# Reshaping a minibinder against a Rhizobium ArsR family regulator

The target is an ArsR family transcriptional regulator from Rhizobium: MDSAIVIRTLAHPTRLNILKWLKDPERYFGPQEYPLEFGVCANQFQRDGMPQSTVSGHLKALTEAGLLSSKKVGQWRFYRRDEKAISSFIKQIATEI

The starting design is an 84-residue minibinder: SLWNLSPKKQRRDYRLMLAASRLLAYLQGNPALAAAKDEDAEEEDDDDAEDEDDVDNLDFTKPEVRRRTRRNALRALRMLARVL

In silico complex, binder last:
């Protein structure tokens, strides 16, 4: 894992907000067919008139960086934090600085 | 609106994170990543006359630059801890 690349991925306000919302999904997201612990459906991240394609780009970037994982059920994609990867990133960057 | 609409704080946090990324890339021996420009062509105009260095013009061969950037990186990590 390249910590410099991961930090650069996180240098975007919407991406930081996505991670913040996923820390407390019951506060920030509405009901869905699956429990929020399963993951949050991609369409629930849209805010402030942001197009869904833009939201999906942020979710994809966070997933490619290893900070999120996703599951596909039918035509729906659900995202949740990868807590092991996030914890490893925090430990790695603390030793490298 | 959402909390991500505080432009001055967002630009400061962005600059701290970018500086941290560049320092880490330098320490890892990746000078291309350490010097890489931001691909998002957002306005990075520094309207505030703060004592912060230009992130694109950090000379990490100088120990005082590395020390200052490391201190700022630790501040960025504290901020990231709130969302991570």
């Amino acid at each position: 894992m390249d910590s410099a690349i991961v930090i650069r991925t996180l240098a975007h306000p919407t991406r930081l907000n996505i991670l913040k919302w996923l820390k407390d999904p019951e506060r920030y997201f509405g009901p869905q067919e699956y429990p929020l612990e399963f993951g949050v459906c991609a369409n629930q991240f849209q805010r402030d008139g942001m197009p869904q394609s833009t939201v999906s780009g942020h979710l994809k970037a966070l997933t490619e960086a290893g900070l999120l994982s996703s599951k596909k059920v039918g035509q729906w994609r659900f995202y949740r934090r990868d807590e092991k990867a996030i914890s490893s990133f925090i430990k790695q960057i603390a030793t490298e600085i | 609106s959402l909390w991500n609409l505080s432009p001055k704080k967002q630009r400061r946090d962005y600059r701290l994170m970018l500086a941290a990324s560049r320092l880490l890339a330098y320490l890892q021996g990746n000078p291309a990543l350490a010097a890489a420009k931001d691909e998002d062509a957002e306005e990075e105009d520094d309207d505030d006359a703060e004592d912060e260095d230009d992130v694109d013009n950090l000379d990490f061969t100088k120990p005082e630059v590395r020390r200052r950037t490391r201190r700022n990186a630790l501040r960025a990590l504290r901020m990231l801890a709130r969302v991570l």

The site joins the two ends of the target chain. The binder's first helix lies along target A4, I7, L10, A11 and L16, near the positively charged target R8. Its fourth helix and tail meet hydrophobic target I86, F89, I90, I93 and I97. Every structure, gain, loss and tie here is a computational estimate, not a measurement.

## L2K and D38S

Modeling suggests that, with L2K and D38S, the binder keeps about the same affinity. Both substitutions sit in loops. Position 2 has no lasting contact either way, and serine 38 only grazes target R8, as the aspartate does. The start remains the running best.

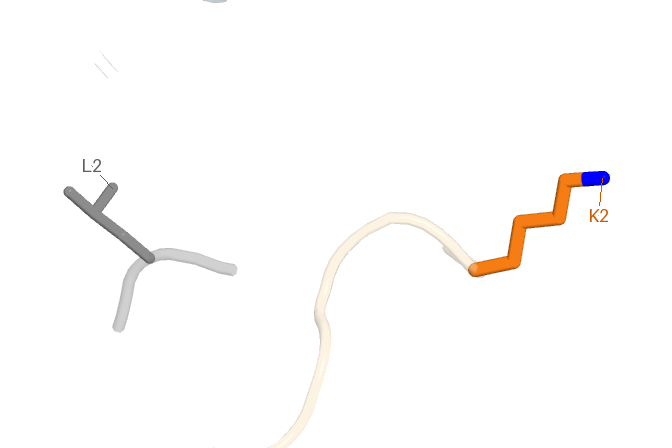
L2K, with the old binder overlaid on the new pose, the old side chain gray and the new orange; target residues, blue in close-ups, are too distant to appear. These views use one predicted model apiece and draw its polar contacts as dashes; only those that persist from model to model count as bonds in the text.

## Q10A

The Q10A mutant is predicted to be affinity-neutral. Shortening this first-helix side chain removes its packing against target P13, while binder Q28 gains a hydrogen bond to target E96. The lost contact seems dispensable or easily offset.

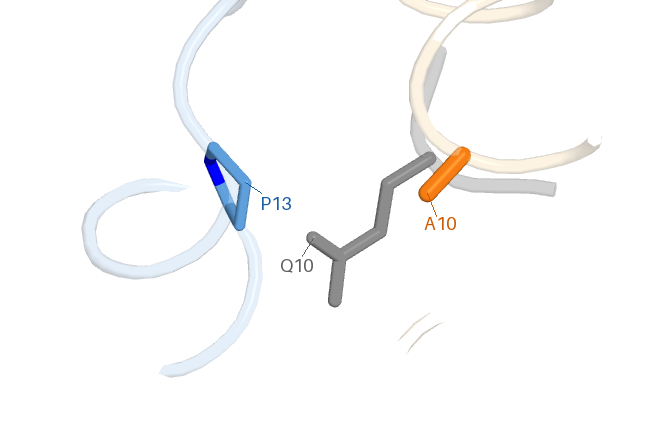
Q10A beside target P13.

## R70F and V83Y

Set against the running best, the mutant carrying R70F and V83Y is a far weaker binder in the model. In the original fourth helix, R70 rests on target I97 and hydrogen-bonds to its backbone, while V83 touches target K20 and makes a backbone hydrogen bond to target R81. The mutant cannot be placed reliably. The rings may fit poorly, but neither can be blamed alone.

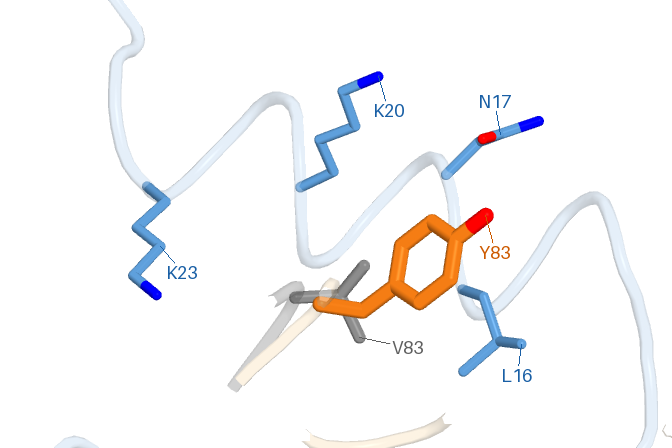
V83Y with target L16, N17, K20 and K23.

## S21A and Q28N

Should the binder carry S21A and Q28N, its affinity is expected to hold steady. In the first helix, position 21 trades a hydrogen bond to the backbone of target A4 for packing across target A4, I7 and R8. Position 28 loses its hydrogen bond to target S3. Neither bond appears essential.

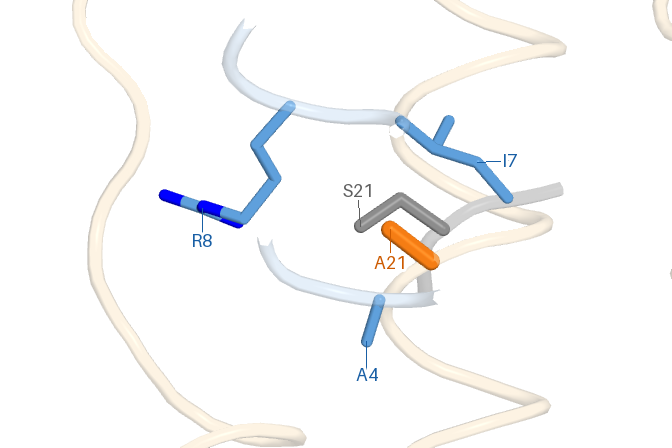
S21A with target A4, I7 and R8.

## Q28Y and D40L

With Q28Y and D40L, the modelled binder performs like the running best. Tyrosine gives up the glutamine's hydrogen bond to target S3 and finds no regular partner, while loop position 40 stays out of the interface. Binder R70 also loses its hydrogen bond to target I97, at no apparent cost.

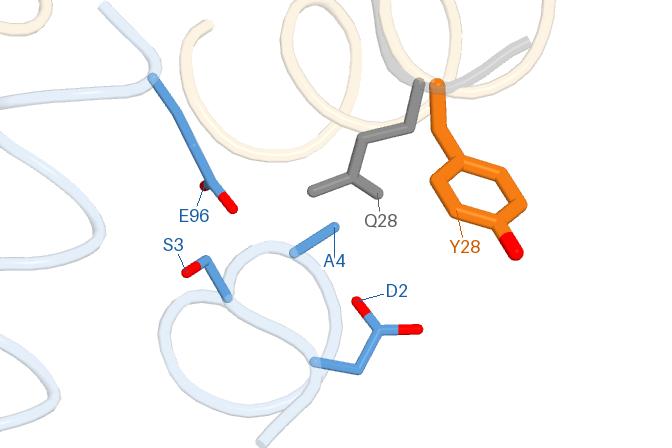
Q28Y with target D2, S3, A4 and E96.

## D40A and R70H

Modeling suggests that the binder retains its affinity with D40A and R70H. Alanine 40 just brushes target H12. Histidine 70 keeps the packing against target I97 without arginine's hydrogen bond, so covering that isoleucine may matter more than bonding to it.

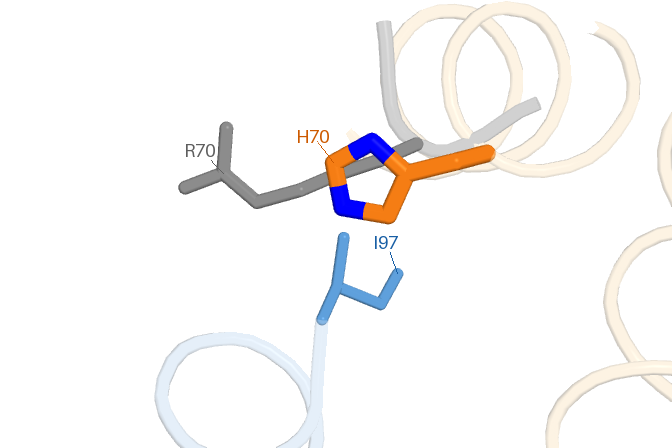
R70H beside target I97.

## L24K and A73L

The mutant combining L24K and A73L is predicted to be affinity-reducing. Originally, L24 in the first helix touches target A4, I93 and E96, and A73 in the fourth sits against target I97. No dependable pose emerges for the mutant. A partly buried charge or crowding by the larger leucine could each be responsible.

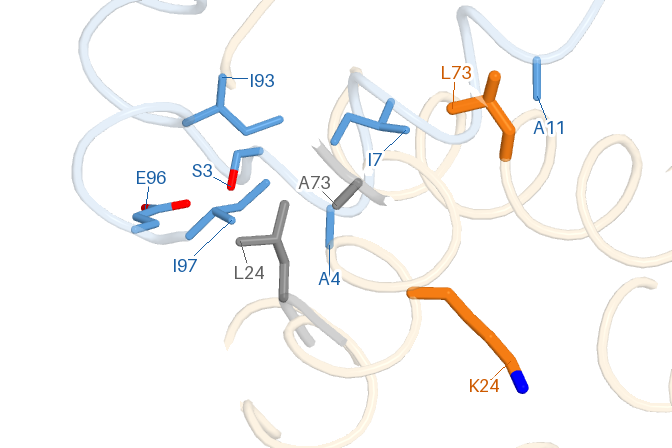
L24K and A73L overlaid on the earlier pose, with target residues including A4, I93, E96 and I97.

## L18R and S21Y

Set against the running best, the mutant carrying L18R and S21Y is predicted to bind far more strongly. Serine 21 touches target I7 and bonds to the backbone of target A4, whereas tyrosine spreads across target A4, I7 and R8 and hydrogen-bonds to that arginine. A broad ring plausibly suits this patch, which includes arginine's hydrocarbon stem.

Position 18 stays peripheral, grazing target A11 instead of R8, though this pairing cannot separate the two effects. Nearby, binder Y14 gains contact with target P13. Both substitutions enter the new running best.

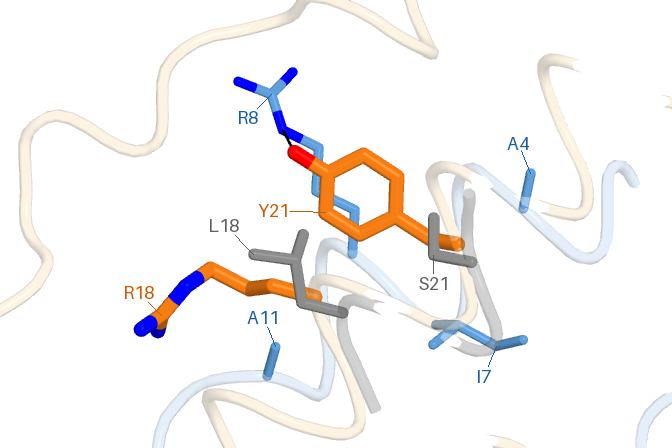
S21Y and L18R with target A4, I7, R8 and A11.

## W3F and K37D

Should the binder carry the loop substitutions W3F and K37D, its predicted affinity falls. Phenylalanine keeps tryptophan's contacts with target L16 and K20 but misses target N17. Position 37 loses its backbone hydrogen bond to target R8, perhaps because reversing the charge rearranges an already acidic loop. Either change could contribute.

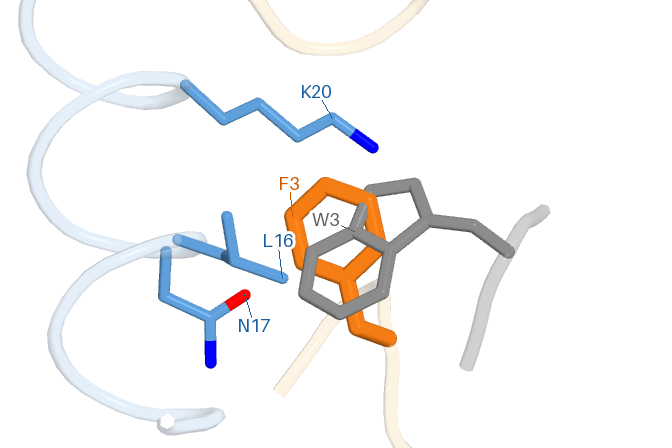
W3F with target L16, N17 and K20, the old binder overlaid on the new pose.

## N4T

With N4T, the binder matches the running best in the model. Neither asparagine nor threonine holds on to the target from this loop position, which fits the tie.

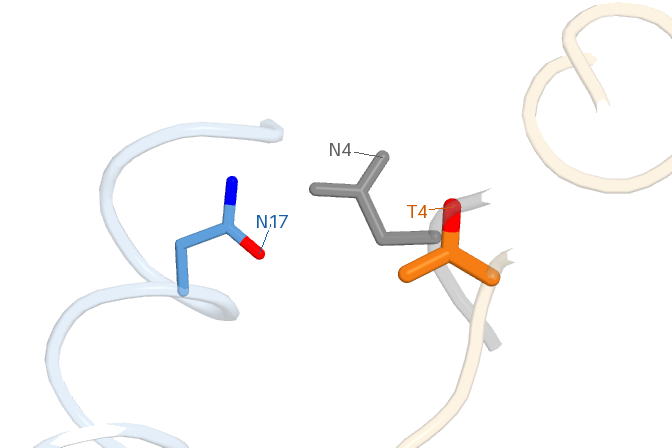
N4T near target N17.

## L16R

Modeling suggests that the binder gains affinity with L16R. Neither side chain at this first-helix position makes a lasting target contact. Elsewhere, binder L80 picks up target L16 and binder L84 picks up target L10, while binder Y21 loses its hydrogen bond to target R8. The contacts offer no clear explanation, although arginine may suit an exposed position better. L16R is carried forward.

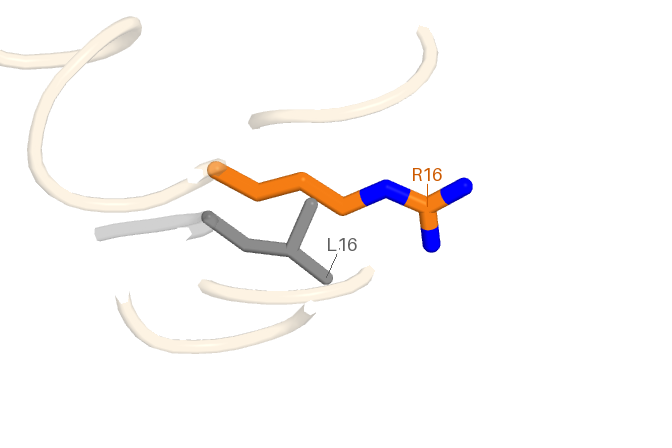
Binder L16R, with no target residue near enough to draw.

## L84Y

The L84Y mutant is computed to be affinity-neutral. The terminal leucine nestles among target L10, I86, F89 and I90, with a backbone hydrogen bond to target R81. Tyrosine merely skims target K23, and the pose shifts, bringing binder W3 to target R47 and binder L5 to target Y28. New contacts may offset the lost ones. The running best keeps leucine.

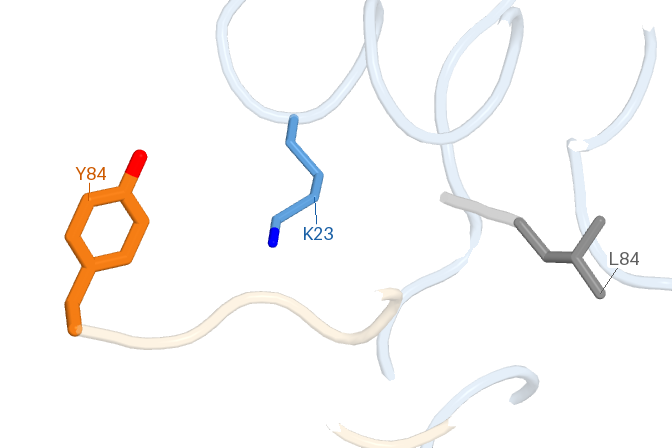
L84Y near target K23, the old binder overlaid on the new pose.

## R82A

Set against the running best, the R82A mutant is an equivalent binder in the model. This fourth-helix arginine only brushes target K23, so trimming it to alanine probably removes little of value.

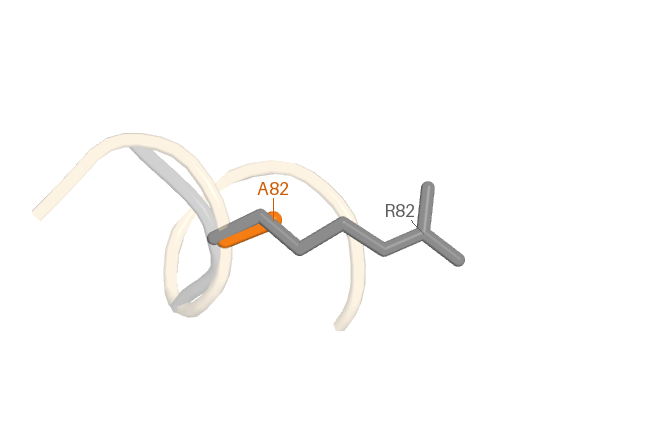
R82A, with no target residue near enough to draw.

## Q28N

Should the binder carry Q28N alone, its affinity is expected to stay level. Glutamine now only skirts target D2, S3, A4 and E96, and the shorter asparagine settles on none of them. Binder Y21 regains its hydrogen bond to target R8 without evident benefit.

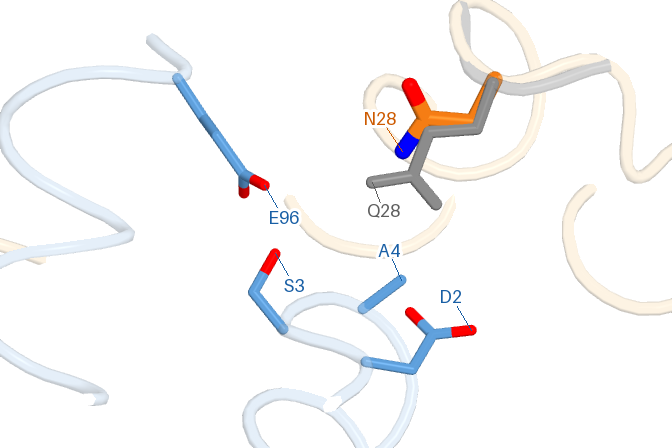
Q28N with target D2, S3, A4 and E96.

## Y21Q

With Y21Q, the modelled binder falls far below the running best. Glutamine still touches target A4, I7 and R8, but binder Y14 loses its packing against target H12, P13 and L16. Reaching the same partners seems insufficient: the rigid ring may cover them better and help seat the rest of the first helix.

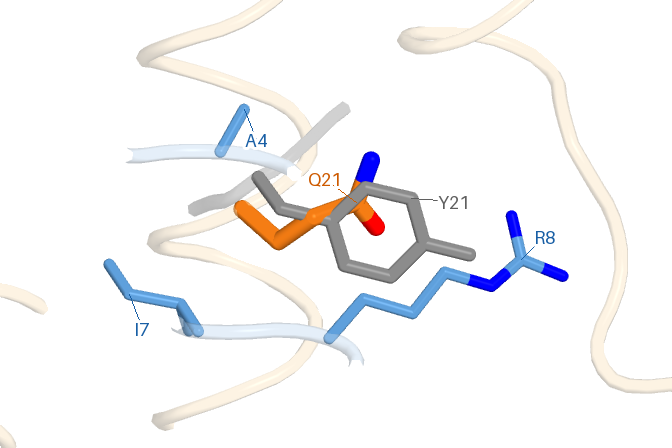
Y21Q with target A4, I7 and R8.

## D38Q

Modeling suggests that the binder loses affinity with D38Q. In the running best, this loop aspartate forms a salt bridge with target R8, which neutral glutamine cannot replace. Binder D40 also loses a hydrogen bond to target H12. The charge appears to matter once it is paired, which would explain why D38S is tolerated in the starting design, where the bridge is absent.

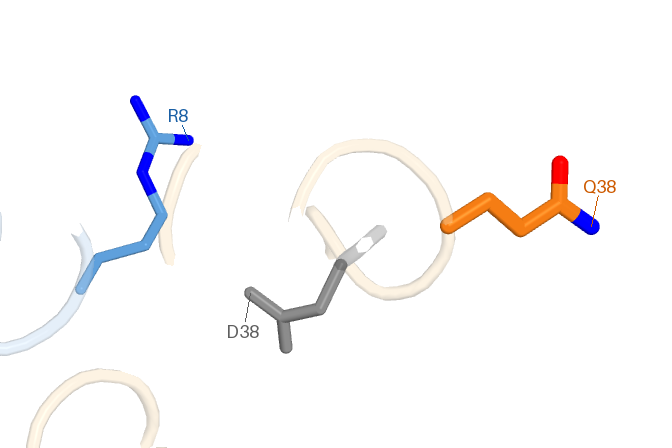
D38Q near target R8.

## D13F

The D13F mutant is predicted to be affinity-enhancing. Aspartate has no regular partner at this first-helix position, whereas phenylalanine lies against target L16, probably shielding more of its hydrophobic surface. Binder W3 also gains a hydrogen bond to target N17 and contact with target K20, and binder M17 reaches target I7. D13F joins the running best.

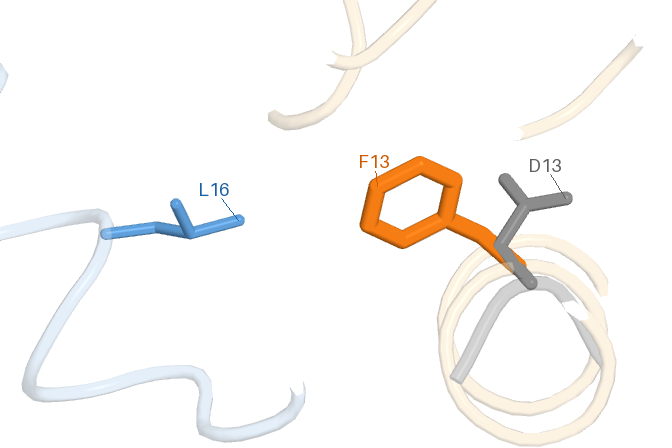
D13F beside target L16.

## W3Y

Set against the running best, the W3Y mutant is predicted to bind about equally well. Tryptophan spans target L16, N17 and K20 and hydrogen-bonds to the asparagine, while tyrosine retains only target K20. The extra contacts apparently add little, and the running best is unchanged.

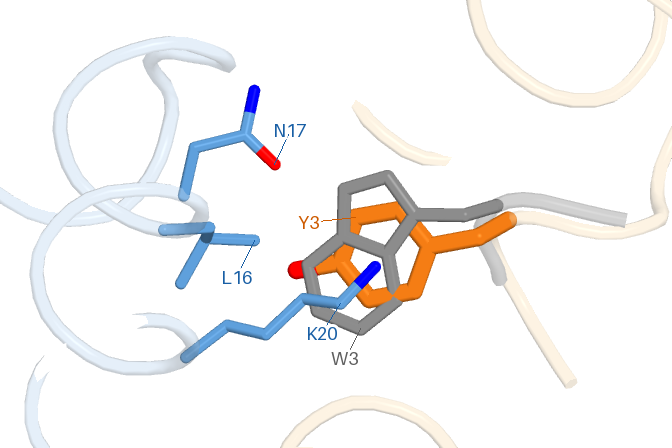
W3Y with target L16, N17 and K20.

## D13F, L16R, L18R and S21Y together

The best design overall carries these four substitutions and is predicted to bind far better than the start, with a confidently modelled interface: SLWNLSPKKQRRFYRRMRAAYRLLAYLQGNPALAAAKDEDAEEEDDDDAEDEDDVDNLDFTKPEVRRRTRRNALRALRMLARVL

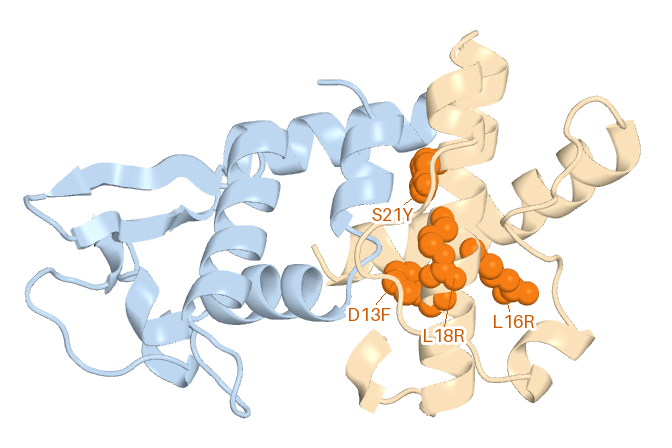
The final complex, with the target pale blue, the binder pale orange and side chains that differ from the start as orange spheres.

## What this target wants from a binder

The predictions favor broad, largely nonpolar side chains along the binder's first helix: tyrosine at 21 over target A4, I7 and R8, and phenylalanine at 13 against target L16, with binder Y14 and M17 filling in between. They also favor arginine over leucine at binder position 16, off the interface, and a loop that engages target R8 through aspartate 38 and the backbone of residue 37.

In the final model, binder L74, L77, L80, A81 and L84 cover the target's hydrophobic C-terminal stretch, although position 84 accepts tyrosine in a shifted pose. Binder positions 4, 10, 28 and 82 tolerate the substitutions tried, and several hydrogen bonds come and go with little effect.

The predictions argue most directly against putting glutamine in place of the ring at binder position 21 or the paired charge at 38. They also disfavor R70F with V83Y, L24K with A73L, and W3F with K37D, each judged only as a pair.